The target is a bacterial protein containing an endonuclease/exonuclease/phosphatase domain. Its site is a mostly helical surface that mixes charged, aromatic and aliphatic side chains, with a loop alongside. The binder is a nanobody, numbered sequentially along its chain. All structures and effects on binding described here come from computational prediction rather than experiment.

Target sequence: MLCWNVAKLTLNASYKKFTDLLIEEFDFDILLLQEVKKSLSHELELHDYSYILSPNIETKKHIFGVLSAFRASCESEISLLTKKQELKYTTHKISLITHHKLSNGKTLLVVNLHAINFVHNRDFKYELEYIYLAIKSHKEAMIVAGDFNTWNLKRVHYLQEFADSLSLKRVGFSDESNIKKIFANSLDYIFYRDLNLIYSEVIESKKISDHNPIIAKFGY

Starting nanobody: QVQLVEYGGGSVQAGGYLRLSCVASGSTDGILLMGWYRQAPGKERELVASIGVLGSTEYADSVKGRFTISRDNAKNTVYLQMNSLKPEDTAVYYCAATDYRDLDENYWGQGTQVTVSS

A model of the two together, with the target as the first chain:
């Protein structure tokens, strides 16, 4: 799988070339993208992937949101807007929940998360609690990944409490210094349970996004 | 579907303490927020404190540092510890719960009277 905040650059030629090379090398089953920009008049070109875009902002020509792309069938999806707006721009953040049937007959629940940023830490925790209730009844394999906007230690602590409440493990990376950080805190995470982590990597995108892609491969 | 029952109301002298509890029953798996509102005579119902399913808290400014909310999810119970009580805290205290599936509606208890004499 790939998790990446693409910083609204999905229509950029350098983004497309870089993404095509990554897909060719790693052959991802699932892409979880945040800050996706899409033209209202055109579909995104994502090889043979099906995708769901869950919008949080619409302009005259573009929509913005989170995008989950997959090659396997999606059984169902749920979009969750944040309860709180960020500042006076009247913006919400969004999470997308998708369900996928595995070859062992079990269902994988996948969360593509872009967390609320410009609010009190209590409201950040409240939004994690909202997601927790939406997914806690799922008892099988789970992936929760995205841009958590954990720019302070209190938010990192709340994120760890959220993960613990769901028995989620954090994917470790040998090169965590390349994950986008604010005040020495990582913003992007992959959590999982009832899967076996095979490998993980942070991919340098230097000029394409202010976030680097993070990747993981799981067995089940 | 959710029923709320309050306990622990009563009369105390100023500077005293009370502990309220509220037990939720019925379809409790979706309860995001539990908390306490109060209504004094001639005033509107106001939030006192709330607590989320994973422990996020909010307090009215008038009670910060004096009141503590806590939650036991295994018992579906919320508690309000009220210390350093003032006559201004005199009100009917209502337990409230919010289901994450319907955030515009609260379930309400019947209320319990708290009276603080000077």
């Amino acid at each position: 799988m790939l998790c990446w905040n693409v910083a609204k650059l999905t229509l950029n030629a350098s983004y497309k070339k870089f993404t095509d090379l990554l897909i060719e090398e790693f052959d991802f089953d699932i892409l979880l993208l945040q800050e996706v920009k899409k033209s209202l008049s055109h579909e995104l070109e994502l090889h043979d992937y099906s995708y769901i875009l869950s919008p949080n902002i619409e302009t005259k020509k573009h929509i913005f949101g989170v995008l989950s792309a997959f090659r396997a069938s999606c059984e169902s999806e749920i979009s969750l807007l944040t309860k709180k707006q960020e500042l006076k721009y009247t913006t919400h953040k969004i999470s997308l929940i998708t369900h996928h049937k595995l070859s062992n007959g079990k269902t994988l629940l996948v969360v593509n998360l872009h967390a609320i940023n410009f609010v009190h830490n209590r409201d950040f925790k409240y939004e994690l609690e909202y997601i927790y209730l939406a997914i806690k009844s799922h008892k099988e394999a789970m992936i929760v990944a995205g841009d958590f906007n954990t720019w302070n230690l209190k938010r990192v602590h709340y994120l760890q409490e959220f993960a613990d409440s769901l028995s989620l493990k954090r994917v470790g990376f040998s090169d965590e210094s390349n994950i986008k950080k604010i005040f020495a805190n990582s913003l992007d995470y992959i959590f999982y349970r009832d899967l076996n982590l095979i490998y993980s990597e942070v991919i340098e995108s230097k000029k394409i996004s202010d976030h680097n892609p993070i990747i993981a491969k799981f067995g089940y | 579907q959710v029923q709320l029952v309050e306990y622990g109301g009563g009369s105390v002298q100023a500077g005293g303490y009370l502990r309220l509890s509220c037990v939720a029953s019925g379809s409790t798996d979706g309860i995001l927020l539990m908390g306490w509102y109060r209504q004094a005579p001639g005033k509107e119902r106001e939030l006192v404190a709330s607590i989320g399913v994973l422990g996020s808290t909010e307090y009215a400014d008038s009670v910060k540092g004096r009141f503590t909310i806590s939650r036991d999810n295994a018992k579906n119970t919320v508690y309000l510890q009220m210390n350093s009580l003032k006559p201004e805290d005199t009100a009917v205290y209502y337990c409230a719960a919010t289901d994450y599936r319907d955030l515009d509606e609260n379930y309400w208890g019947q209320g319990t009277q708290v009276t603080v004499s000077s």

At the outset, the binder's CDR1 and CDR2 gather around target Tyr126, Glu129 and Leu133, while CDR3 reaches Tyr130 and the loop residue Lys83. Each trial modifies the best design so far, the incumbent.

Trial 1 is V53I+S56H, both in CDR2. Binder Val53 rests against target Glu129, Tyr132 and Leu133, while Ser56 touches Lys125, and both hydrogen-bond to Glu129. According to the prediction, the pair makes the binder far worse at holding the target. No reliable pose emerges. Two larger side chains may crowd Glu129, but neither can be blamed individually.

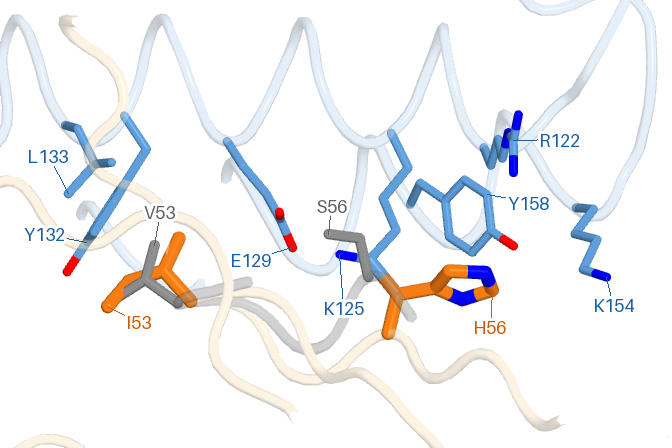
V53I+S56H near target Lys125, Glu129, Tyr132 and Leu133, with old side chains gray, new ones orange and target residues blue. Here and below, any dashes link polar atoms that lie close in one sampled model; the text counts only contacts that most of the models share.

Trial 2 is L54N. In CDR2, binder Leu54 lies against target Glu129, Tyr132 and Phe162, and its backbone hydrogen-bonds to Lys125 and Glu129. With this variant, binding is expected to fall far below the incumbent's. Its placement is uncertain. A polar amide is probably a poor substitute for leucine beside two aromatic rings.

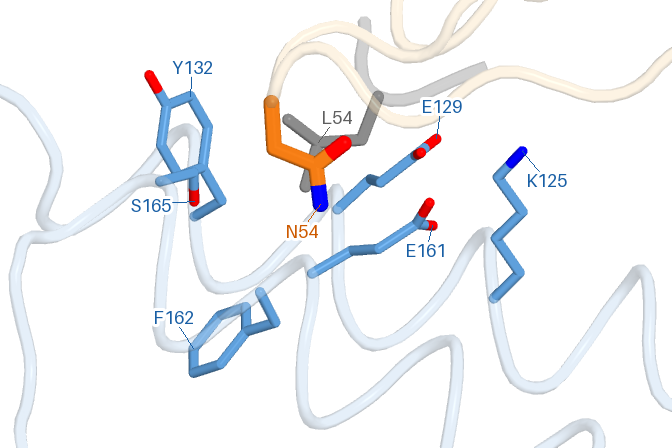
L54N with target Glu129, Tyr132 and Phe162.

Trial 3 is E58Y+L103E. Binder Glu58 in CDR2 forms a salt bridge with target Arg122, and Leu103 in CDR3 leans on Lys83. Carrying both replacements, the binder is predicted to attach much less firmly. No trustworthy complex results. Losing the salt bridge or adding a charge at 103 could each be responsible.

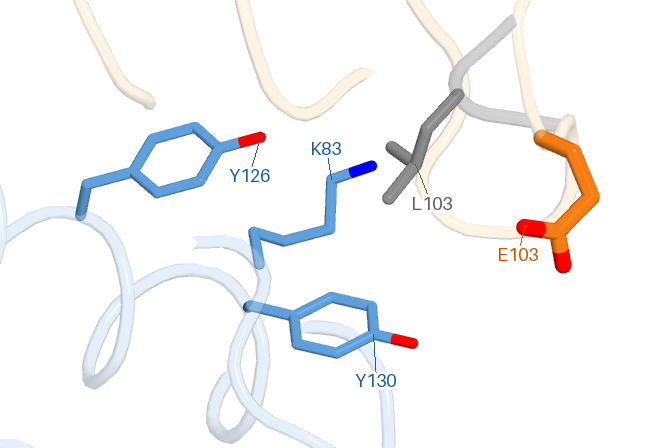
L103E, overlaid on the earlier pose, with target Lys83, Tyr126 and Tyr130.

Trial 4 is L54V, again replacing the binder leucine that meets target Glu129, Tyr132 and Phe162. Of the two designs, the better predicted binder is the incumbent, by a wide margin. The variant has no dependable pose. Valine is nonpolar but shorter, so reach and shape seem to matter here as well as hydrophobicity.

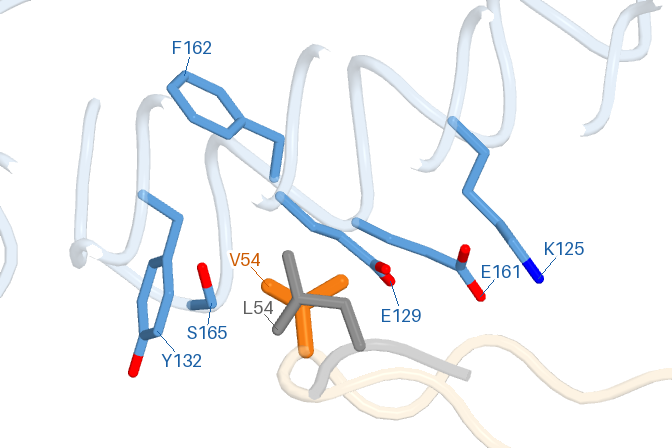
L54V with target Glu129, Tyr132 and Phe162.

Trial 5 is I31P, in CDR1, where binder Ile31 only grazes target Leu133. Predicted affinity after I31P is sharply reduced. The complex cannot be placed reliably. So faint a contact hardly explains the loss, but proline restricts the backbone and may distort the loop.

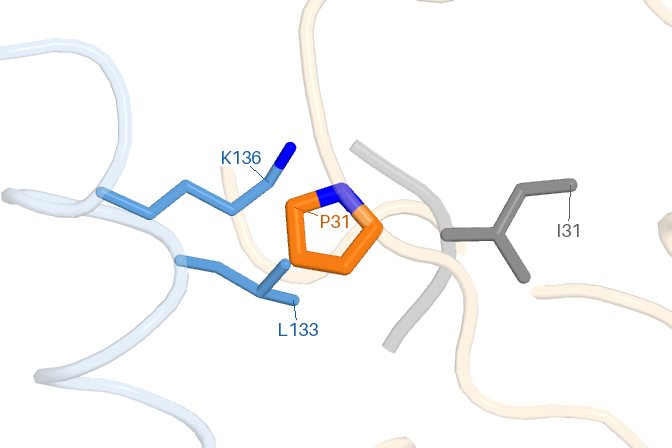
I31P, overlaid on the earlier pose, with target Leu133 and Lys136.

Trial 6 is T57I. Binder Thr57, in CDR2, makes only glancing contact with target Arg122. According to the prediction, T57I makes the binder better at holding the target, and it joins the incumbent. Ile57 touches Arg122 just as lightly, so the contacts do not explain the gain.

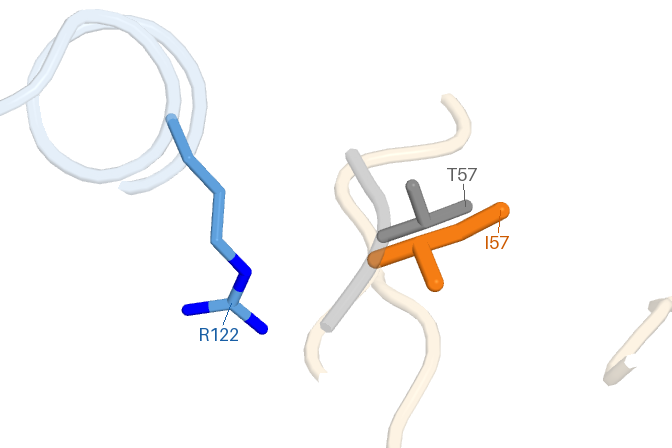
T57I beside target Arg122.

Trial 7 is L33D+L103Y. Binder Leu33 in CDR1 sits against target Tyr126, and Leu103 against Lys83. With this pair, binding is expected to increase, and both replacements are carried forward.

Asp33 keeps the Tyr126 contact, adds a hydrogen bond to it and forms a salt bridge with target Lys125, despite lying near the like-charged Glu129. Tyr103 spreads across target Lys83, Lys84, Asp123, Tyr126 and Glu127, hydrogen-bonding to Glu127. Elsewhere, binder Leu54 gains contact with Glu161, Thr98 with Tyr126 and Tyr100 with Lys83. Val53 loses Leu133, and the backbone bonds from Val53 to Glu129 and Leu54 to Lys125 disappear. The new polar pairings and broad ring contact plausibly outweigh these losses, though the credit cannot be divided between the replacements.

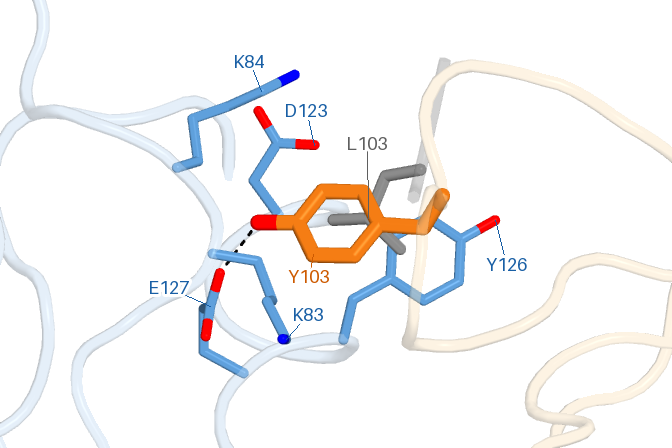
L103Y, with the old binder overlaid on the new pose, among target Lys83, Lys84, Asp123, Tyr126 and Glu127.

Trial 8 is D33I. Binder Asp33 pairs with target Lys125 and hydrogen-bonds to Tyr126, close to Glu129. Carrying D33I, the binder is predicted to attach far less firmly. No convincing pose remains. Isoleucine can make neither polar bond, which suggests that they are worth more than relief from Glu129's repulsion.

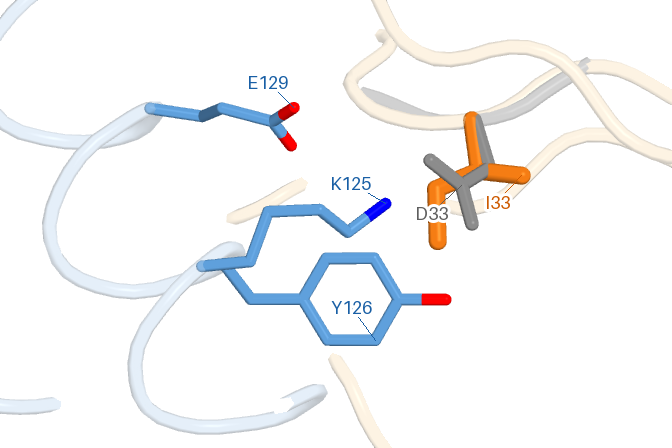
D33I, overlaid on the earlier pose, with target Lys125, Tyr126 and Glu129.

Trial 9 is V53T. Binder Val53 now contacts target Glu129 and Tyr132. Between incumbent and variant, the prediction favors the incumbent. Thr53 stays against Glu129 and makes a backbone hydrogen bond to it, but leaves Tyr132. Binder Leu32 also loses Leu133, and Leu54 loses Glu161. A hydroxyl may suit this partly nonpolar spot less well than a methyl group.

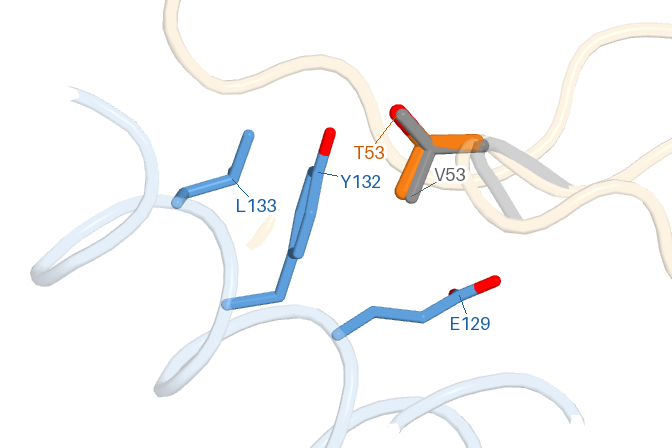
V53T with target Glu129, Tyr132 and Leu133.

Trial 10 is Y100I, in CDR3, where binder Tyr100 rests on target Lys83 and Tyr130. Predicted affinity after Y100I is essentially unchanged, and the incumbent stays. Ile100 keeps both contacts, although binder Leu32 loses Leu133 and Val53 loses Tyr132. The aromatic ring and its hydroxyl appear dispensable.

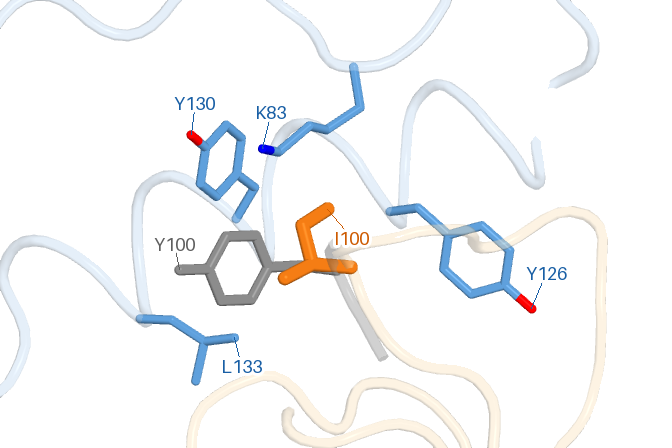
Y100I with target Lys83, Tyr126, Tyr130 and Leu133.

Trial 11 is D33L+L54F. Binder Asp33 bonds to target Lys125 and Tyr126, while Leu54 nestles among Glu129, Tyr132, Glu161 and Phe162. According to the prediction, the pair makes the binder much worse at holding the target. Its pose is unresolved. Restoring leucine at 33 removes the polar bonds, and phenylalanine may be too bulky at 54; either could suffice.

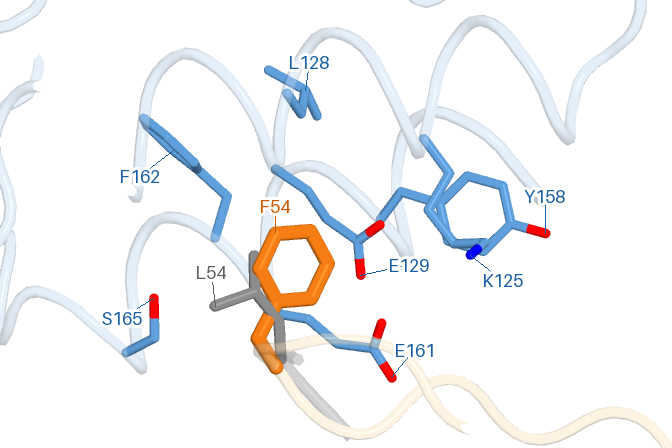
L54F with target Glu129, Tyr158, Glu161 and Phe162.

Trial 12 is T98S. Binder Thr98, in CDR3, presses against target Tyr126. With T98S, binding is expected to decrease relative to the incumbent. Ser98 scarcely reaches the ring, and binder Leu54 loses Glu161. Threonine's extra methyl group probably supplies useful contact with Tyr126.

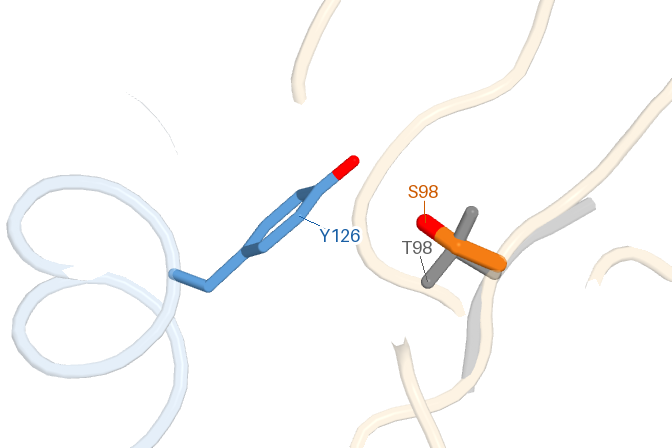
T98S beside target Tyr126.

Trial 13 is G52S, in CDR2, where binder Gly52 just brushes target Lys125 and Glu129. Carrying G52S, the binder is predicted to attach about as firmly, so the incumbent stands. Ser52 gains a hydrogen bond to Glu129, while binder Leu54 loses Glu161. These may cancel, or the new bond may simply replace one to water.

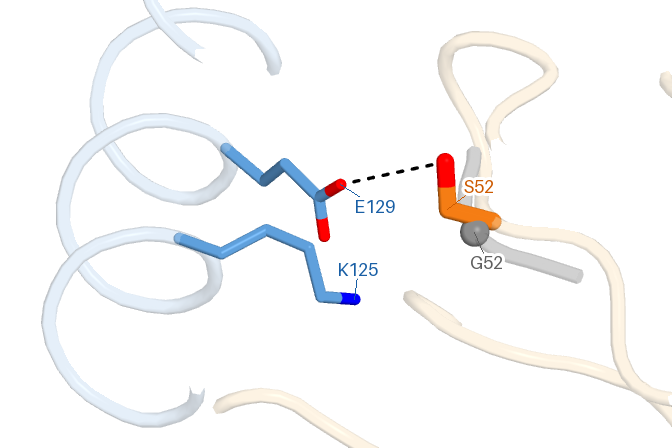
G52S with target Lys125 and Glu129.

Trial 14 is D33Q+D104K. Binder Asp33 bridges to target Lys125 and hydrogen-bonds to Tyr126, and Asp104 in CDR3 bridges to Lys84. Of the two designs, the incumbent is by far the better predicted binder. Gln33 merely rests on Tyr126, and Lys104 finds no lasting partner. Binder Thr98 loses Tyr126, Leu54 loses Glu161 and Tyr100 loses Lys83. Val53 and Tyr100 regain Leu133, and Asp29 regains a backbone bond to Lys136. Removing two salt bridges is the likely cause, though their separate costs are unknown.

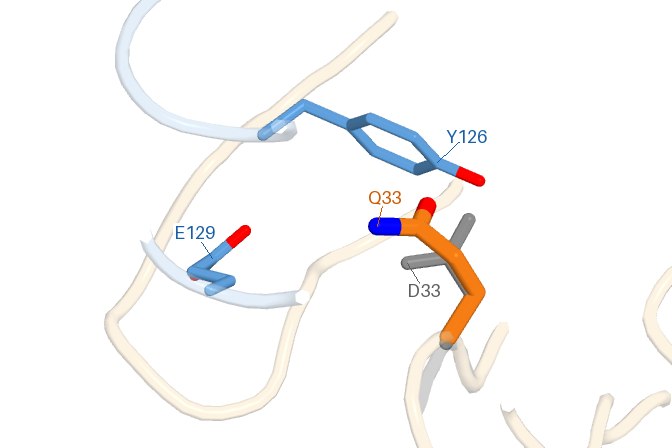
D33Q, with the old binder overlaid on the new pose, near target Tyr126 and Glu129.

Trial 15 is L32N+L54Y. Binder Leu32 in CDR1 covers target Tyr126, Glu129 and Leu133, and Leu54 meets Glu129, Tyr132, Glu161 and Phe162. Predicted affinity after this pair is greatly reduced. No credible arrangement is found. Asparagine gives up nonpolar surface and tyrosine may overfill the space at 54, but the effects cannot be separated.

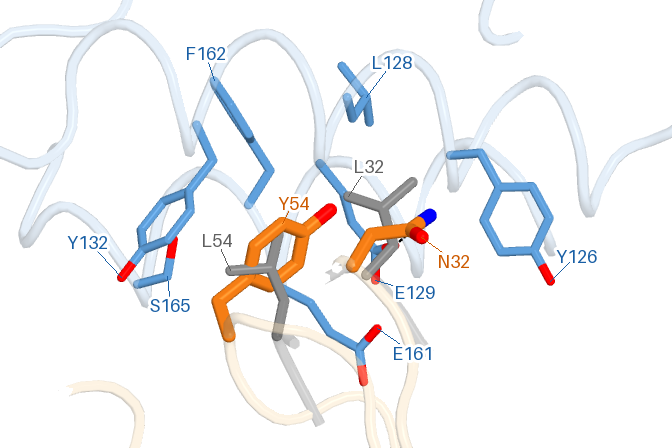
L32N+L54Y with target Tyr126, Glu129, Tyr132 and Phe162.

Trial 16 is Y100V, replacing the binder tyrosine that touches target Lys83 and Tyr130. According to the prediction, Y100V makes the binder better at holding the target, and the variant becomes the incumbent. Val100 contacts only Tyr130. Binder Tyr103 gains a hydrogen bond to the backbone of Tyr126 while leaving Asp123, and Val53 loses Tyr132. Since isoleucine made no difference, valine's smaller size may be what lets CDR3 settle more closely.

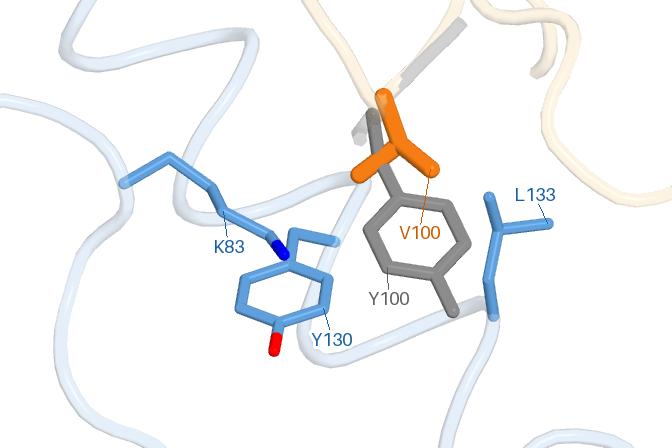
Y100V with target Lys83, Tyr130 and Leu133.

The best design overall carries L33D+T57I+Y100V+L103Y. It is predicted to bind far better than the starting nanobody, with a confidently modelled interface.

Final nanobody: QVQLVEYGGGSVQAGGYLRLSCVASGSTDGILDMGWYRQAPGKERELVASIGVLGSIEYADSVKGRFTISRDNAKNTVYLQMNSLKPEDTAVYYCAATDVRDYDENYWGQGTQVTVSS

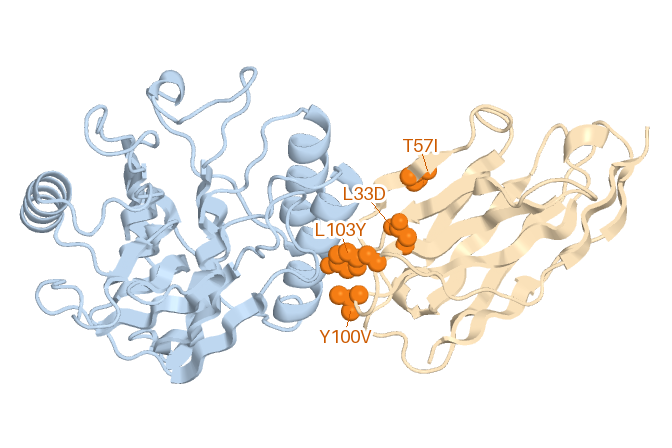
The final complex, with the target pale blue, the binder pale orange and side chains that differ from the start as orange spheres.

The predictions favor a binder that surrounds target Tyr126 and offers acidic partners to the nearby lysines. Binder Leu32, Asp33, Thr98 and Tyr103 all meet Tyr126. Position 33 does best as aspartate, paired with Lys125, and Asp104 pairs with Lys84, although it was never changed alone. Tyrosine at 103, introduced together with Asp33, links the target's loop and helix through ring contacts and hydrogen bonds. Position 98 prefers threonine to serine, and position 100 a compact nonpolar valine against Tyr130.

In CDR2, the predictions favor leucine at 54, fitted among target Glu129, Tyr132, Glu161 and Phe162, with valine beside it at 53. Ser56 ends up against target Tyr158, with a backbone hydrogen bond to Glu161, and isoleucine helps at 57 for reasons the contacts leave open.

The replacements to avoid, by these predictions, are a shorter or polar residue at 54, threonine at 53, proline at 31 and loss of the acid at 33. Aromatics at 54, asparagine at 32 and lysine at 104 are also suspect, though each was tried only in combination.